# A nanobody against an actinomycete cyclase

Our target is a cyclase from Actinomycetes, possibly just one domain of the full protein. The site we are looking at is made of two helical stretches and a neighbouring loop, and it mixes aromatic rings, small side chains and charged groups.

Here is the target: MPTLYIEHPVTDFATWKTAFDRFAGARADAGVRRHRVRRPVDDPAYVVVDLDFDDVAGAERFLGFLKSTVWGSPENAPALAGAPRTRILETAEDHQGSEPSTST

And here is the starting nanobody: QVQLQESGGGLVQPGGSLRLSCAASGSTISSLYAGWYRQAPGKQREPVAISFSSGSTIYAEPVKGRFTISRDNAQNKVYLQMNSLKPEDTAVYYCWLYNFGRVEESWGQGTQVTVSS

Predicted structure:
């Protein structure tokens, strides 16, 4: 399951998260199966987002939508404070750590 | 090619209402994102309302509760109902369609809305 990886600075997280949540319908239409929103522990004005897709083509199409419609507009991206960095990733390994042992 | 034609703009007093209409030709709109943008003199074009193909909608904060986007897929039209209009709503309003599958957007020519006493 490929992932569209996104990172960029923000003016503040709460403003960014409100705008992010407004686009839940766009993510559903684009086939985003799961998302994760993360923040660097040492930089509260920065976001890291993973968006999981069924295929690379879907990830590429949604990246196109983000570039043209979302990040190109201050109203759609009011907290954008720098150029997004993006990668489309394939999963090479997905392993759940053994821990802690539970007997039953 | 998708072509878009807006109508319904005009001059209206503060507190008044207008309904913008956008007729699409060259493609059906049922699977497209549809929206309205506006551009006031000396400002960047900004989104006003977006309707996703799933039926969910978003609105710019200044227009929430006053504007309503809708669509008629059978007639291939998009509407913007604008109520409680204010002078700051004065702008050229553009119909916008986005084909997600083709990563393609289409714009209308715009219709002027002027809110003035």
């Amino acid at each position: 399951m490929p992932t569209l990886y996104i990172e960029h600075p923000v003016t503040d997280f709460a403003t960014w998260k409100t705008a992010f949540d407004r686009f839940a319908g766009a993510r559903a239409d684009a086939g985003v199966r799961r998302h994760r929103v993360r923040r660097p522990v040492d930089d509260p004005a920065y976001v890291v987002v993973d968006l999981d897709f069924d295929d690379v083509a879907g990830a590429e199409r949604f990246l196109g939508f983000l570039k043209s419609t979302v990040w190109g507009s201050p109203e759609n991206a009011p907290a954008l404070a720098g150029a997004p960095r993006t990668r489309i990733l394939e999963t090479a390994e997905d392993h759940q750590g053994s821990e802690p042992s539970t007997s039953t | 090619q998708v072509q878009l034609q807006e109508s319904g703009g005009g001059l209206v007093q503060p507190g008044g209402s207008l309904r913008l209409s956008c007729a699409a030709s060259g493609s059906t709109i049922s699977s497209l994102y549809a929206g309205w943008y506006r551009q006031a003199p000396g400002k960047q074009r900004e989104p006003v309302a977006i309707s996703f193909s799933s039926g969910s909608t978003i609105y710019a904060e200044p227009v929430k509760g006053r504007f309503t986007i809708s669509r008629d897929n059978a007639q291939n039209k998009v509407y913007l109902q604008m109520n409680s209009l204010k002078p700051e709503d004065t702008a050229v309003y553009y119909c916008w369609l986005y084909n997600f599958g083709r990563v393609e957007e289409s714009w209308g020519q715009g219709t002027q809305v002027t809110v003035s006493s």

Every structure and binding outcome I describe comes from computational prediction, not measurement. Residues are numbered straight along each chain, with no antibody numbering scheme. Edits are always in the binder, and their contact partners are always in the target. Each variant is built on the best design so far, the working design, and compared with it.

## CDR1 and CDR3 against the helices

We begin with Tyr33Asp and Phe100Trp. In CDR1, Tyr33 hydrogen-bonds to the backbone of the target's Ala26 and rests against Asp29 and Phe65. In CDR3, Phe100 sits among Ala30, Arg61, Phe62 and Phe65. My guess is that the pair greatly weakens predicted binding. The model cannot place this variant reliably, but an aspartate facing the target's Asp29 would plausibly be repelled.

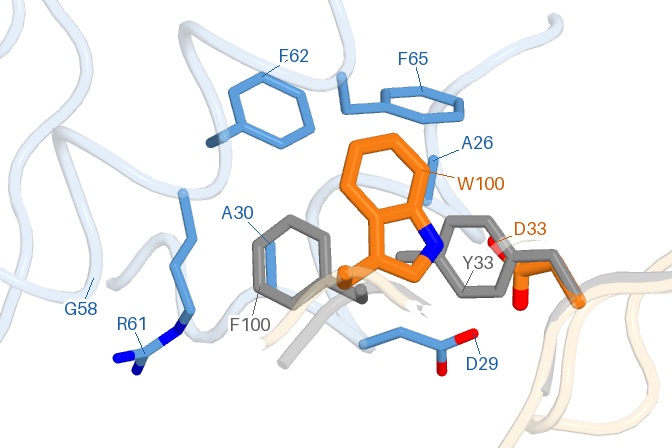
Tyr33Asp and Phe100Trp near the target's Asp29, Arg61 and Phe65, with old side chains gray, new ones orange and target residues blue. These views use one predicted model apiece and draw its polar contacts as dashes; the text follows the consensus of the predictions, so the two can differ.

Next, Tyr33Trp changes the ring beside Asp29 and Phe65, while Asn99Asp and Glu105Gln alter CDR3 residues with no steady contact. The combination appears detrimental to predicted binding. There is no trustworthy complex to inspect, so I cannot say which edit is responsible.

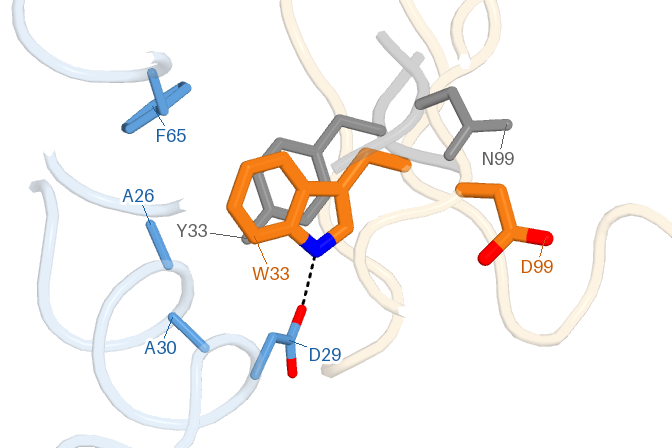
Tyr33Trp and Asn99Asp, with the target's Ala26, Asp29, Ala30 and Phe65.

Now take Phe100Val with Val103Leu. Phe100 reaches the target's Phe62 and Phe65, and Val103 lies against Arg61 and Gly64. Per the model, these edits probably lower affinity sharply, and the binder's position becomes uncertain. A short, branched valine may not reach the surface that the ring covers.

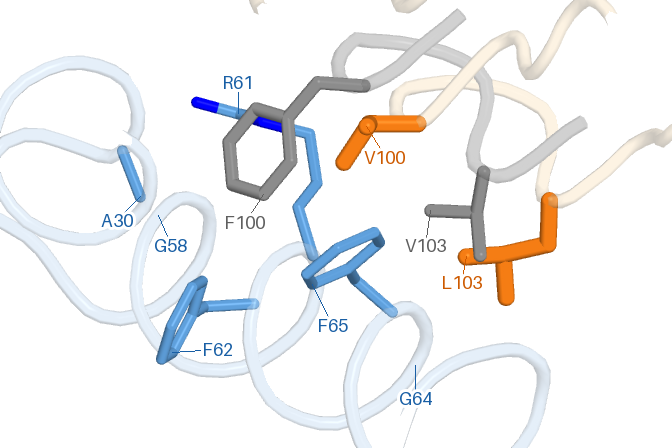
Phe100Val and Val103Leu beside the target's Arg61, Phe62, Gly64 and Phe65.

## CDR2 and the neighbouring loops

Ser54Thr and Ile58Gly both fall in CDR2. Ser54 hydrogen-bonds to Asp29 through backbone and side chain, and Ile58 leans on Arg22 and Phe23. I expect much weaker binding here, and no clear docking emerges. Glycine removes the side chain at 58 altogether, which could leave that patch uncovered.

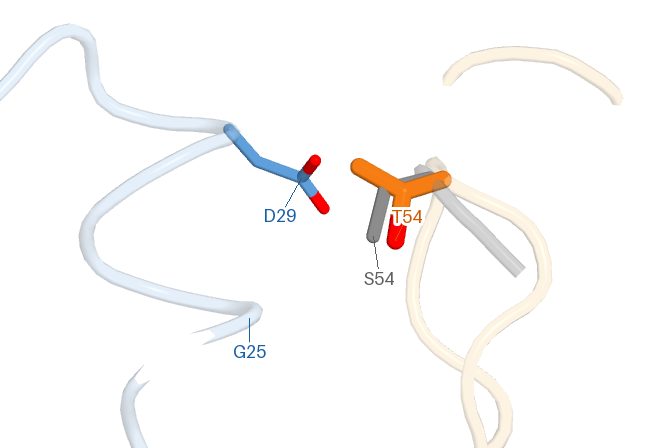
Ser54Thr with the target's Gly25 and Asp29.

Tyr33Lys replaces the ring that touches Ala26, Asp29 and Phe65, and Val103Ile enlarges the residue next to Gly64. In the prediction, this looks very detrimental to binding, with no dependable arrangement of the chains. Lysine could in principle pair with Asp29, but it may be a poor substitute for a broad, flat ring.

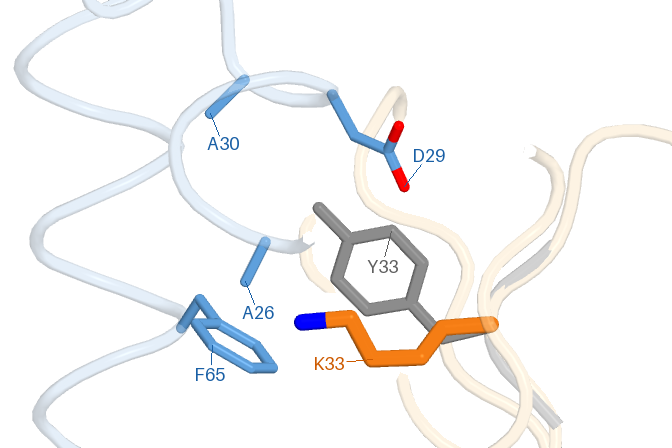
Tyr33Lys near the target's Ala26, Asp29 and Phe65.

The next variant combines Tyr33Arg, Phe52Tyr, Ser53Pro and Tyr98His. Besides the ring at 33, this alters Phe52, which covers Phe23, Gly25 and Ala26; Ser53, which hydrogen-bonds to Asp29; and Tyr98, which touches Phe65 and bonds to its backbone. Per the model, affinity probably falls steeply, and the docking is unresolved. One suspect is proline, which has no backbone NH to offer Asp29.

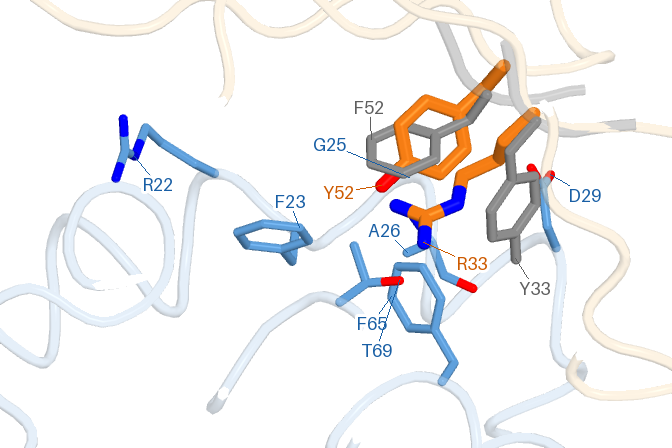
Phe52Tyr and Tyr33Arg with the target's Phe23, Gly25, Ala26, Asp29 and Phe65.

Phe52Ile, Ile58Trp, Phe100Val and Val103Trp redistribute bulk. The old residues at 52 and 58 share the target's Phe23, and those at 100 and 103 share Arg61. My guess from the prediction is that binding weakens greatly. The model finds no convincing fit, perhaps because similar greasiness cannot make up for such different shapes.

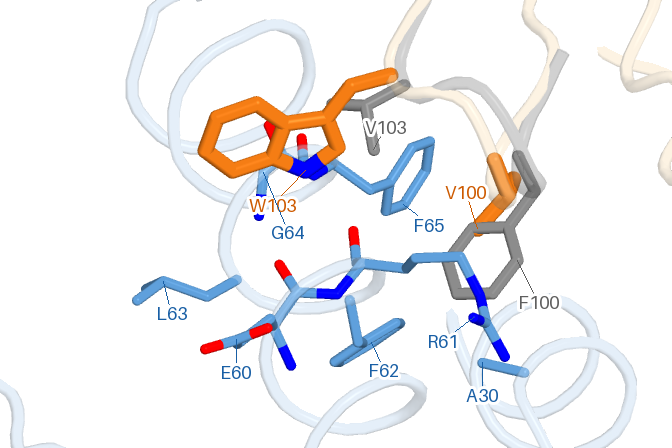
Phe100Val and Val103Trp near the target's Arg61, Phe62, Gly64 and Phe65.

Trp96Phe shrinks the CDR3 ring that touches Thr69, and Phe100Leu replaces the one beside Ala30 and Arg61. Together they appear highly detrimental to modelled binding. With no reliable structure, I cannot divide the blame between them.

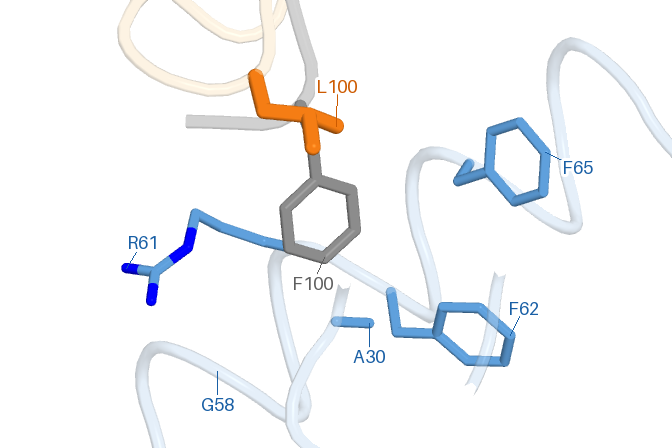
Phe100Leu with the target's Ala30, Arg61, Phe62 and Phe65.

Then come Ser54Ala, Ser56Asp and Tyr98Lys. Ser54 bonds to Asp29, Ser56 only grazes Gly25, and Tyr98 lies against Phe65. The model suggests a large drop in affinity and leaves the placement in doubt. Losing the ring at 98 could matter, as could adding negative charge near the target's Asp29.

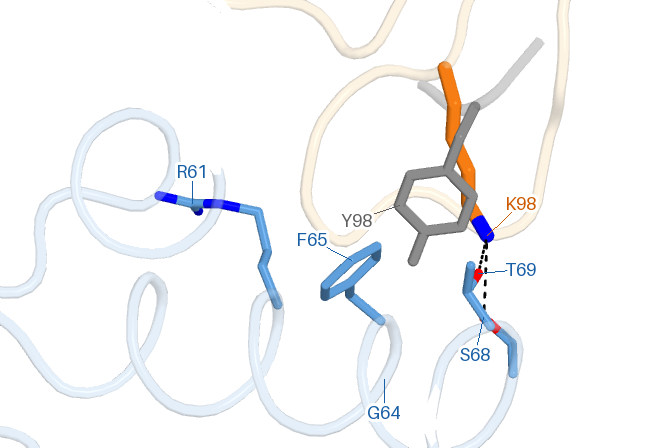
Tyr98Lys beside the target's Arg61, Phe65 and Thr69.

## Around the target's Asp29 and Phe65

Tyr33Arg returns, now with Ser56Gly. Tyr33 spans Asp29 and Phe65, whereas Ser56 just brushes Gly25. I expect this pair to weaken binding severely, and it yields no credible complex. Since Ser56 touches so little, the missing ring is the likelier cause, although glycine could also loosen the loop.

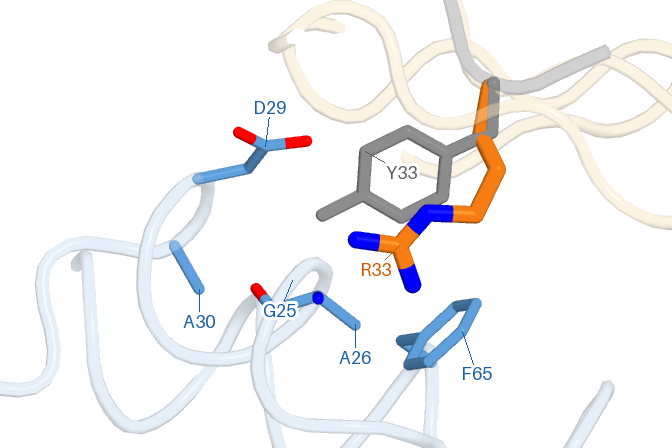
Tyr33Arg near the target's Ala26, Asp29 and Phe65.

Ser53Arg and Tyr98Trp enlarge the residues that hydrogen-bond to Asp29 and to the Phe65 backbone, respectively. The pair appears about inconsequential for predicted binding, so we keep the working design. Arg53 forms a salt bridge with Asp29, Tyr33 gains a hydrogen bond to it, and Trp98 spreads over Gly64, Phe65 and Ser68. But the hydrogen bond from 98 goes, Ser54 loses one to Asp29, Phe52 leaves Gly25, and Phe100 leaves Phe65. Gains and losses seem to cancel.

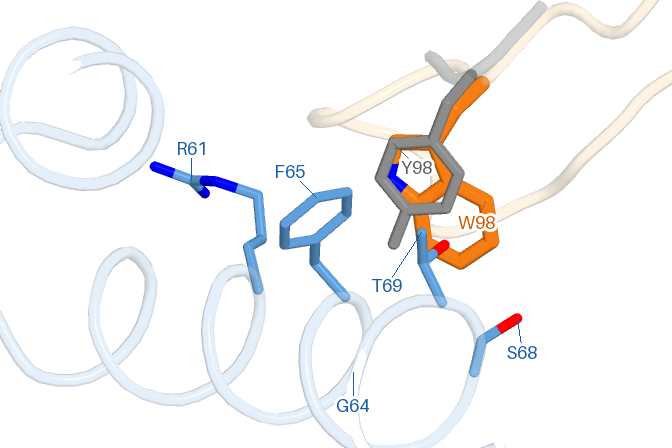
Tyr98Trp with the target's Gly64, Phe65 and Ser68.

Here Tyr98Trp comes with Ile58Asp and Phe100Arg. The old residues touch Phe65, the Arg22 and Phe23 pair, and the patch around Arg61, respectively. Per the model, affinity probably drops a long way, with no settled binding position. Trp98 was just tolerated, so I suspect the new charges, especially an arginine facing the target's Arg61.

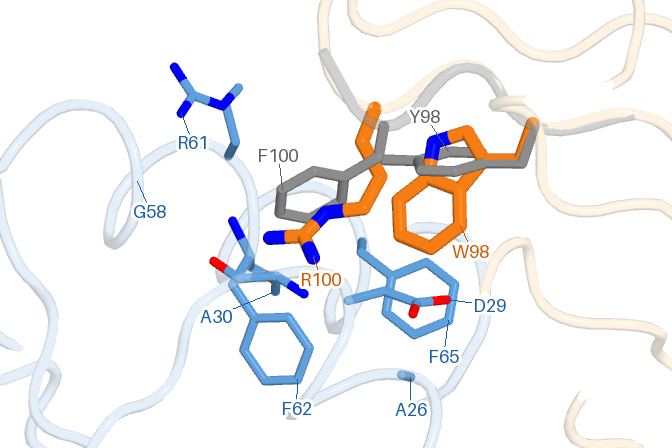
Phe100Arg and Tyr98Trp near the target's Ala30, Arg61, Phe62 and Phe65.

Now we pair Tyr33Trp with Ser53Lys. Both old residues touch Asp29, and Tyr33 also bonds to the Ala26 backbone. My guess is that this strengthens predicted binding, and it becomes the working design. Trp33 gives up the bond to Ala26 but still lies against Ala26, Asp29 and Phe65, and it now hydrogen-bonds to Asp29. Lys53 keeps the backbone bond to Asp29 and rests against it, without a salt bridge. An indole offers both a broad face and a donor, which may suit this spot. Still, Trp33 fared worse with its earlier companions, so the credit belongs to the pair.

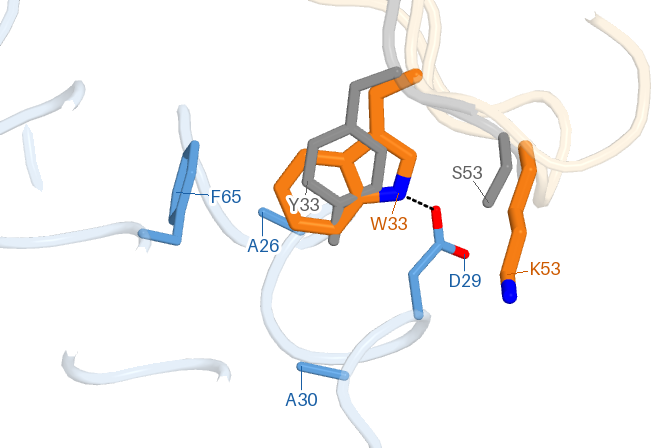
Tyr33Trp and Ser53Lys with the target's Ala26, Asp29 and Phe65.

From there we try Trp33Val, Phe52Arg, Ser54Lys and Phe100Glu. Trp33 and Ser54 bond to Asp29, Phe52 covers Gly25 and Ala26, and Phe100 meets Ala30, Arg61 and Phe62. This set appears strongly detrimental to computed binding, and the model cannot settle on a complex. Removing three rings at once probably strips away too much nonpolar surface.

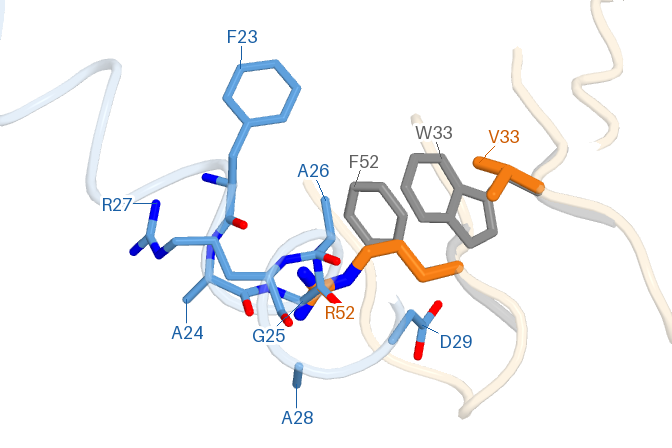
Phe52Arg and Trp33Val near the target's Phe23, Gly25, Ala26 and Asp29.

## The flanks of the site

Consider Ile50Tyr, Ile58Asn, Tyr98Phe and Arg102Glu. Ile50 and Arg102 have no steady partner, Ile58 touches Arg22 and Phe23, and Tyr98 touches Phe65. Per the model, these edits probably boost affinity greatly, and all are carried forward. Tyr50 reaches Phe23 and Thr69 and hydrogen-bonds to Asn76. Asn58 keeps the old contacts and adds hydrogen bonds to Arg22's backbone and side chain. Phe98 stays on Phe65, and Glu102 remains out of contact. The new interactions at 50 and 58 are the likeliest explanation, though neither is tested alone.

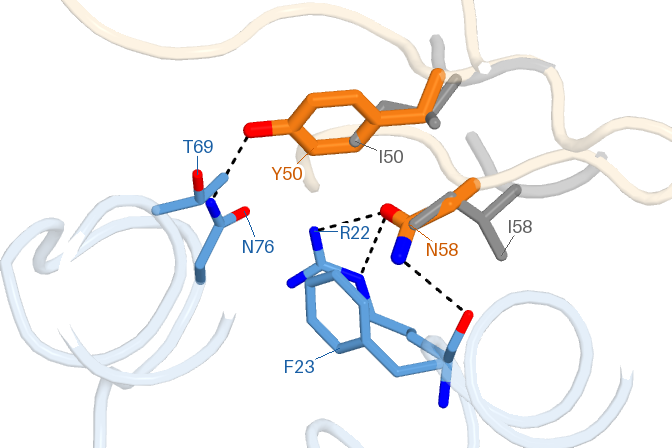
Ile58Asn and Ile50Tyr with the target's Arg22, Phe23, Thr69 and Asn76.

Ser54Asn and Gly101Gln change residues that, by now, only skim Asp29 and Arg61, respectively. I expect stronger binding, and this variant takes over as the working design. Asn54 hydrogen-bonds to the Gly25 backbone, lies against Asp29 and bonds to it through its own backbone. Gln101 still only skims Arg61. Nearby, Trp33 gains Ala30, and Phe52 trades Phe23 for Asp29. Glycine leaves the target's backbone accessible, and asparagine's longer reach may take advantage of that.

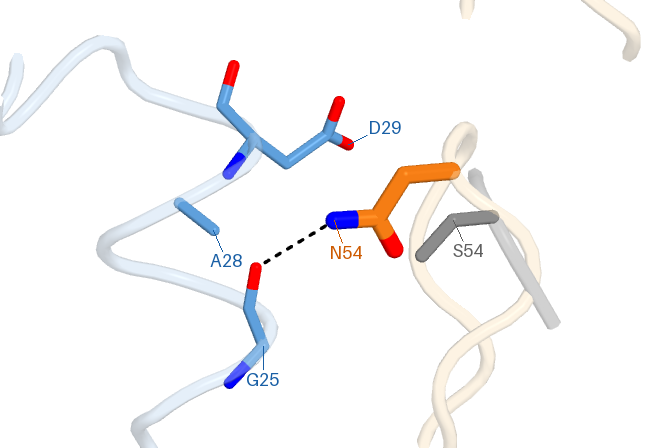
Ser54Asn beside the target's Gly25, Ala28 and Asp29.

In CDR3 we make Phe100Leu, Glu104Thr and Glu105Pro. Phe100 touches Ala30, Arg61 and Phe62, Glu104 has no steady contact, and Glu105 grazes Thr69. The trio appears beneficial to predicted binding, and we keep it. Leu100 holds Ala30 and Arg61 but lets go of Phe62, while Thr104 and Pro105 make no lasting contact. Gln101 now rests against Arg61 and hydrogen-bonds to it, so the loop may be sitting differently. Leu100 fared badly alongside Trp96Phe, which suggests its value depends on its surroundings.

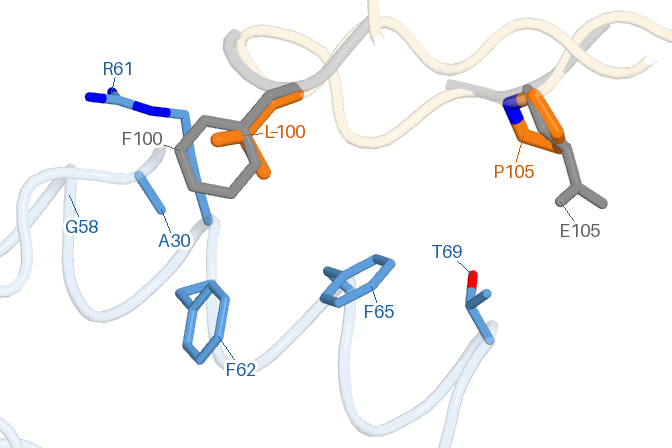
Phe100Leu and Glu105Pro with the target's Ala30, Arg61, Phe62 and Thr69.

Next are Tyr50Thr, Tyr59Leu and Leu100Tyr. Tyr50 touches Phe23 and bonds to Asn76, Tyr59 bonds through its backbone to Arg22, and Leu100 meets Ala30 and Arg61. Per the model, affinity probably falls substantially. Tyr100 adds Phe62 and Phe65, with a bond to the Phe62 backbone, but Thr50 merely brushes Arg22 and Leu59 loses contact. The binder shifts, bringing its framework residues Tyr37 and Arg45 onto the loop at Glu75, while Asn54 and Asn58 lose their bonds to the target's backbone. The new contacts apparently cannot repay the loss of the CDR2 grip.

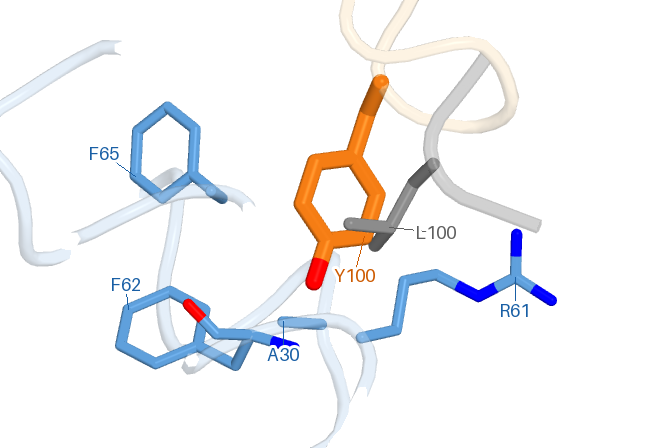
Leu100Tyr among the target's Ala30, Arg61, Phe62 and Phe65.

Phe52Leu replaces the ring over Gly25 and Ala26, and Leu100Ile moves the branch point of the side chain beside Ala30 and Arg61. My guess is a large loss of predicted binding, and the docking becomes unreliable. These edits look conservative, but leucine may cover that flat helical surface poorly, and isoleucine may crowd the loop.

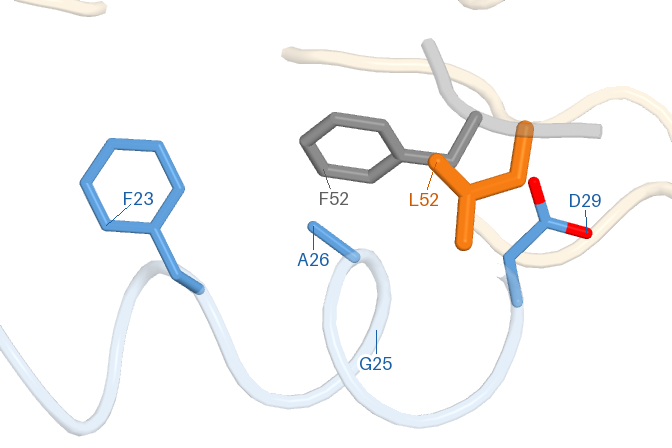
Phe52Leu near the target's Phe23, Gly25, Ala26 and Asp29.

## What this target wants from a binder

The best design overall is the variant that introduced Phe100Leu, Glu104Thr and Glu105Pro. It also carries Tyr33Trp, Ile50Tyr, Ser53Lys, Ser54Asn, Ile58Asn, Tyr98Phe, Gly101Gln and Arg102Glu. Its predicted binding is far better than the starting nanobody's, and the model is confident about its interface.

Here is its sequence: QVQLQESGGGLVQPGGSLRLSCAASGSTISSLWAGWYRQAPGKQREPVAYSFKNGSTNYAEPVKGRFTISRDNAQNKVYLQMNSLKPEDTAVYYCWLFNLQEVTPSWGQGTQVTVSS

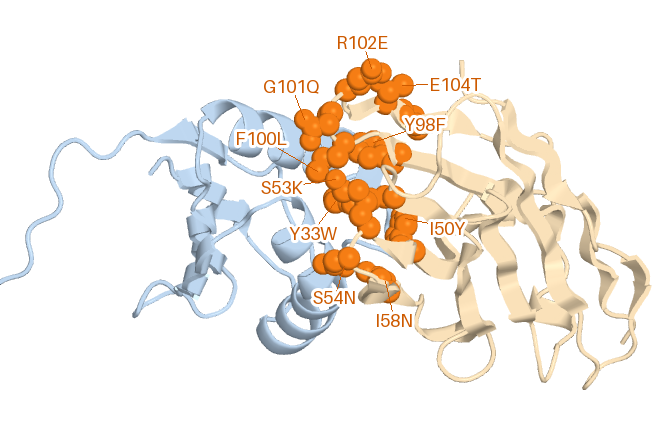
The final complex, with the target pale blue, the binder pale orange and side chains that differ from the start as orange spheres.

The predictions favor an aromatic centre: binder Trp33 against the target's Ala26, Asp29, Phe62 and Phe65, Phe52 over Gly25 and Ala26, and a ring at 98 against Phe65. Around it they favor well-placed hydrogen bonds, from Trp33 and the Lys53 backbone to Asp29, Asn54 to Gly25, Asn58 and the Tyr59 backbone to Arg22, and Tyr50 to Asn76. At the target's Arg61, they favor leucine or phenylalanine at binder position 100, with Gln101 and Val103 alongside. The binder's framework, through Pro47, Ala60 and Glu61, meets the loop around Glu75.

They disfavor charged or small residues at 33, replacing Phe52, proline at 53, and charged or beta-branched residues at 100. Because every variant combines edits, these are patterns and not isolated effects. Overall, the predictions favor keeping the central rings and adding hydrogen bonds around them without shifting the binder on its site.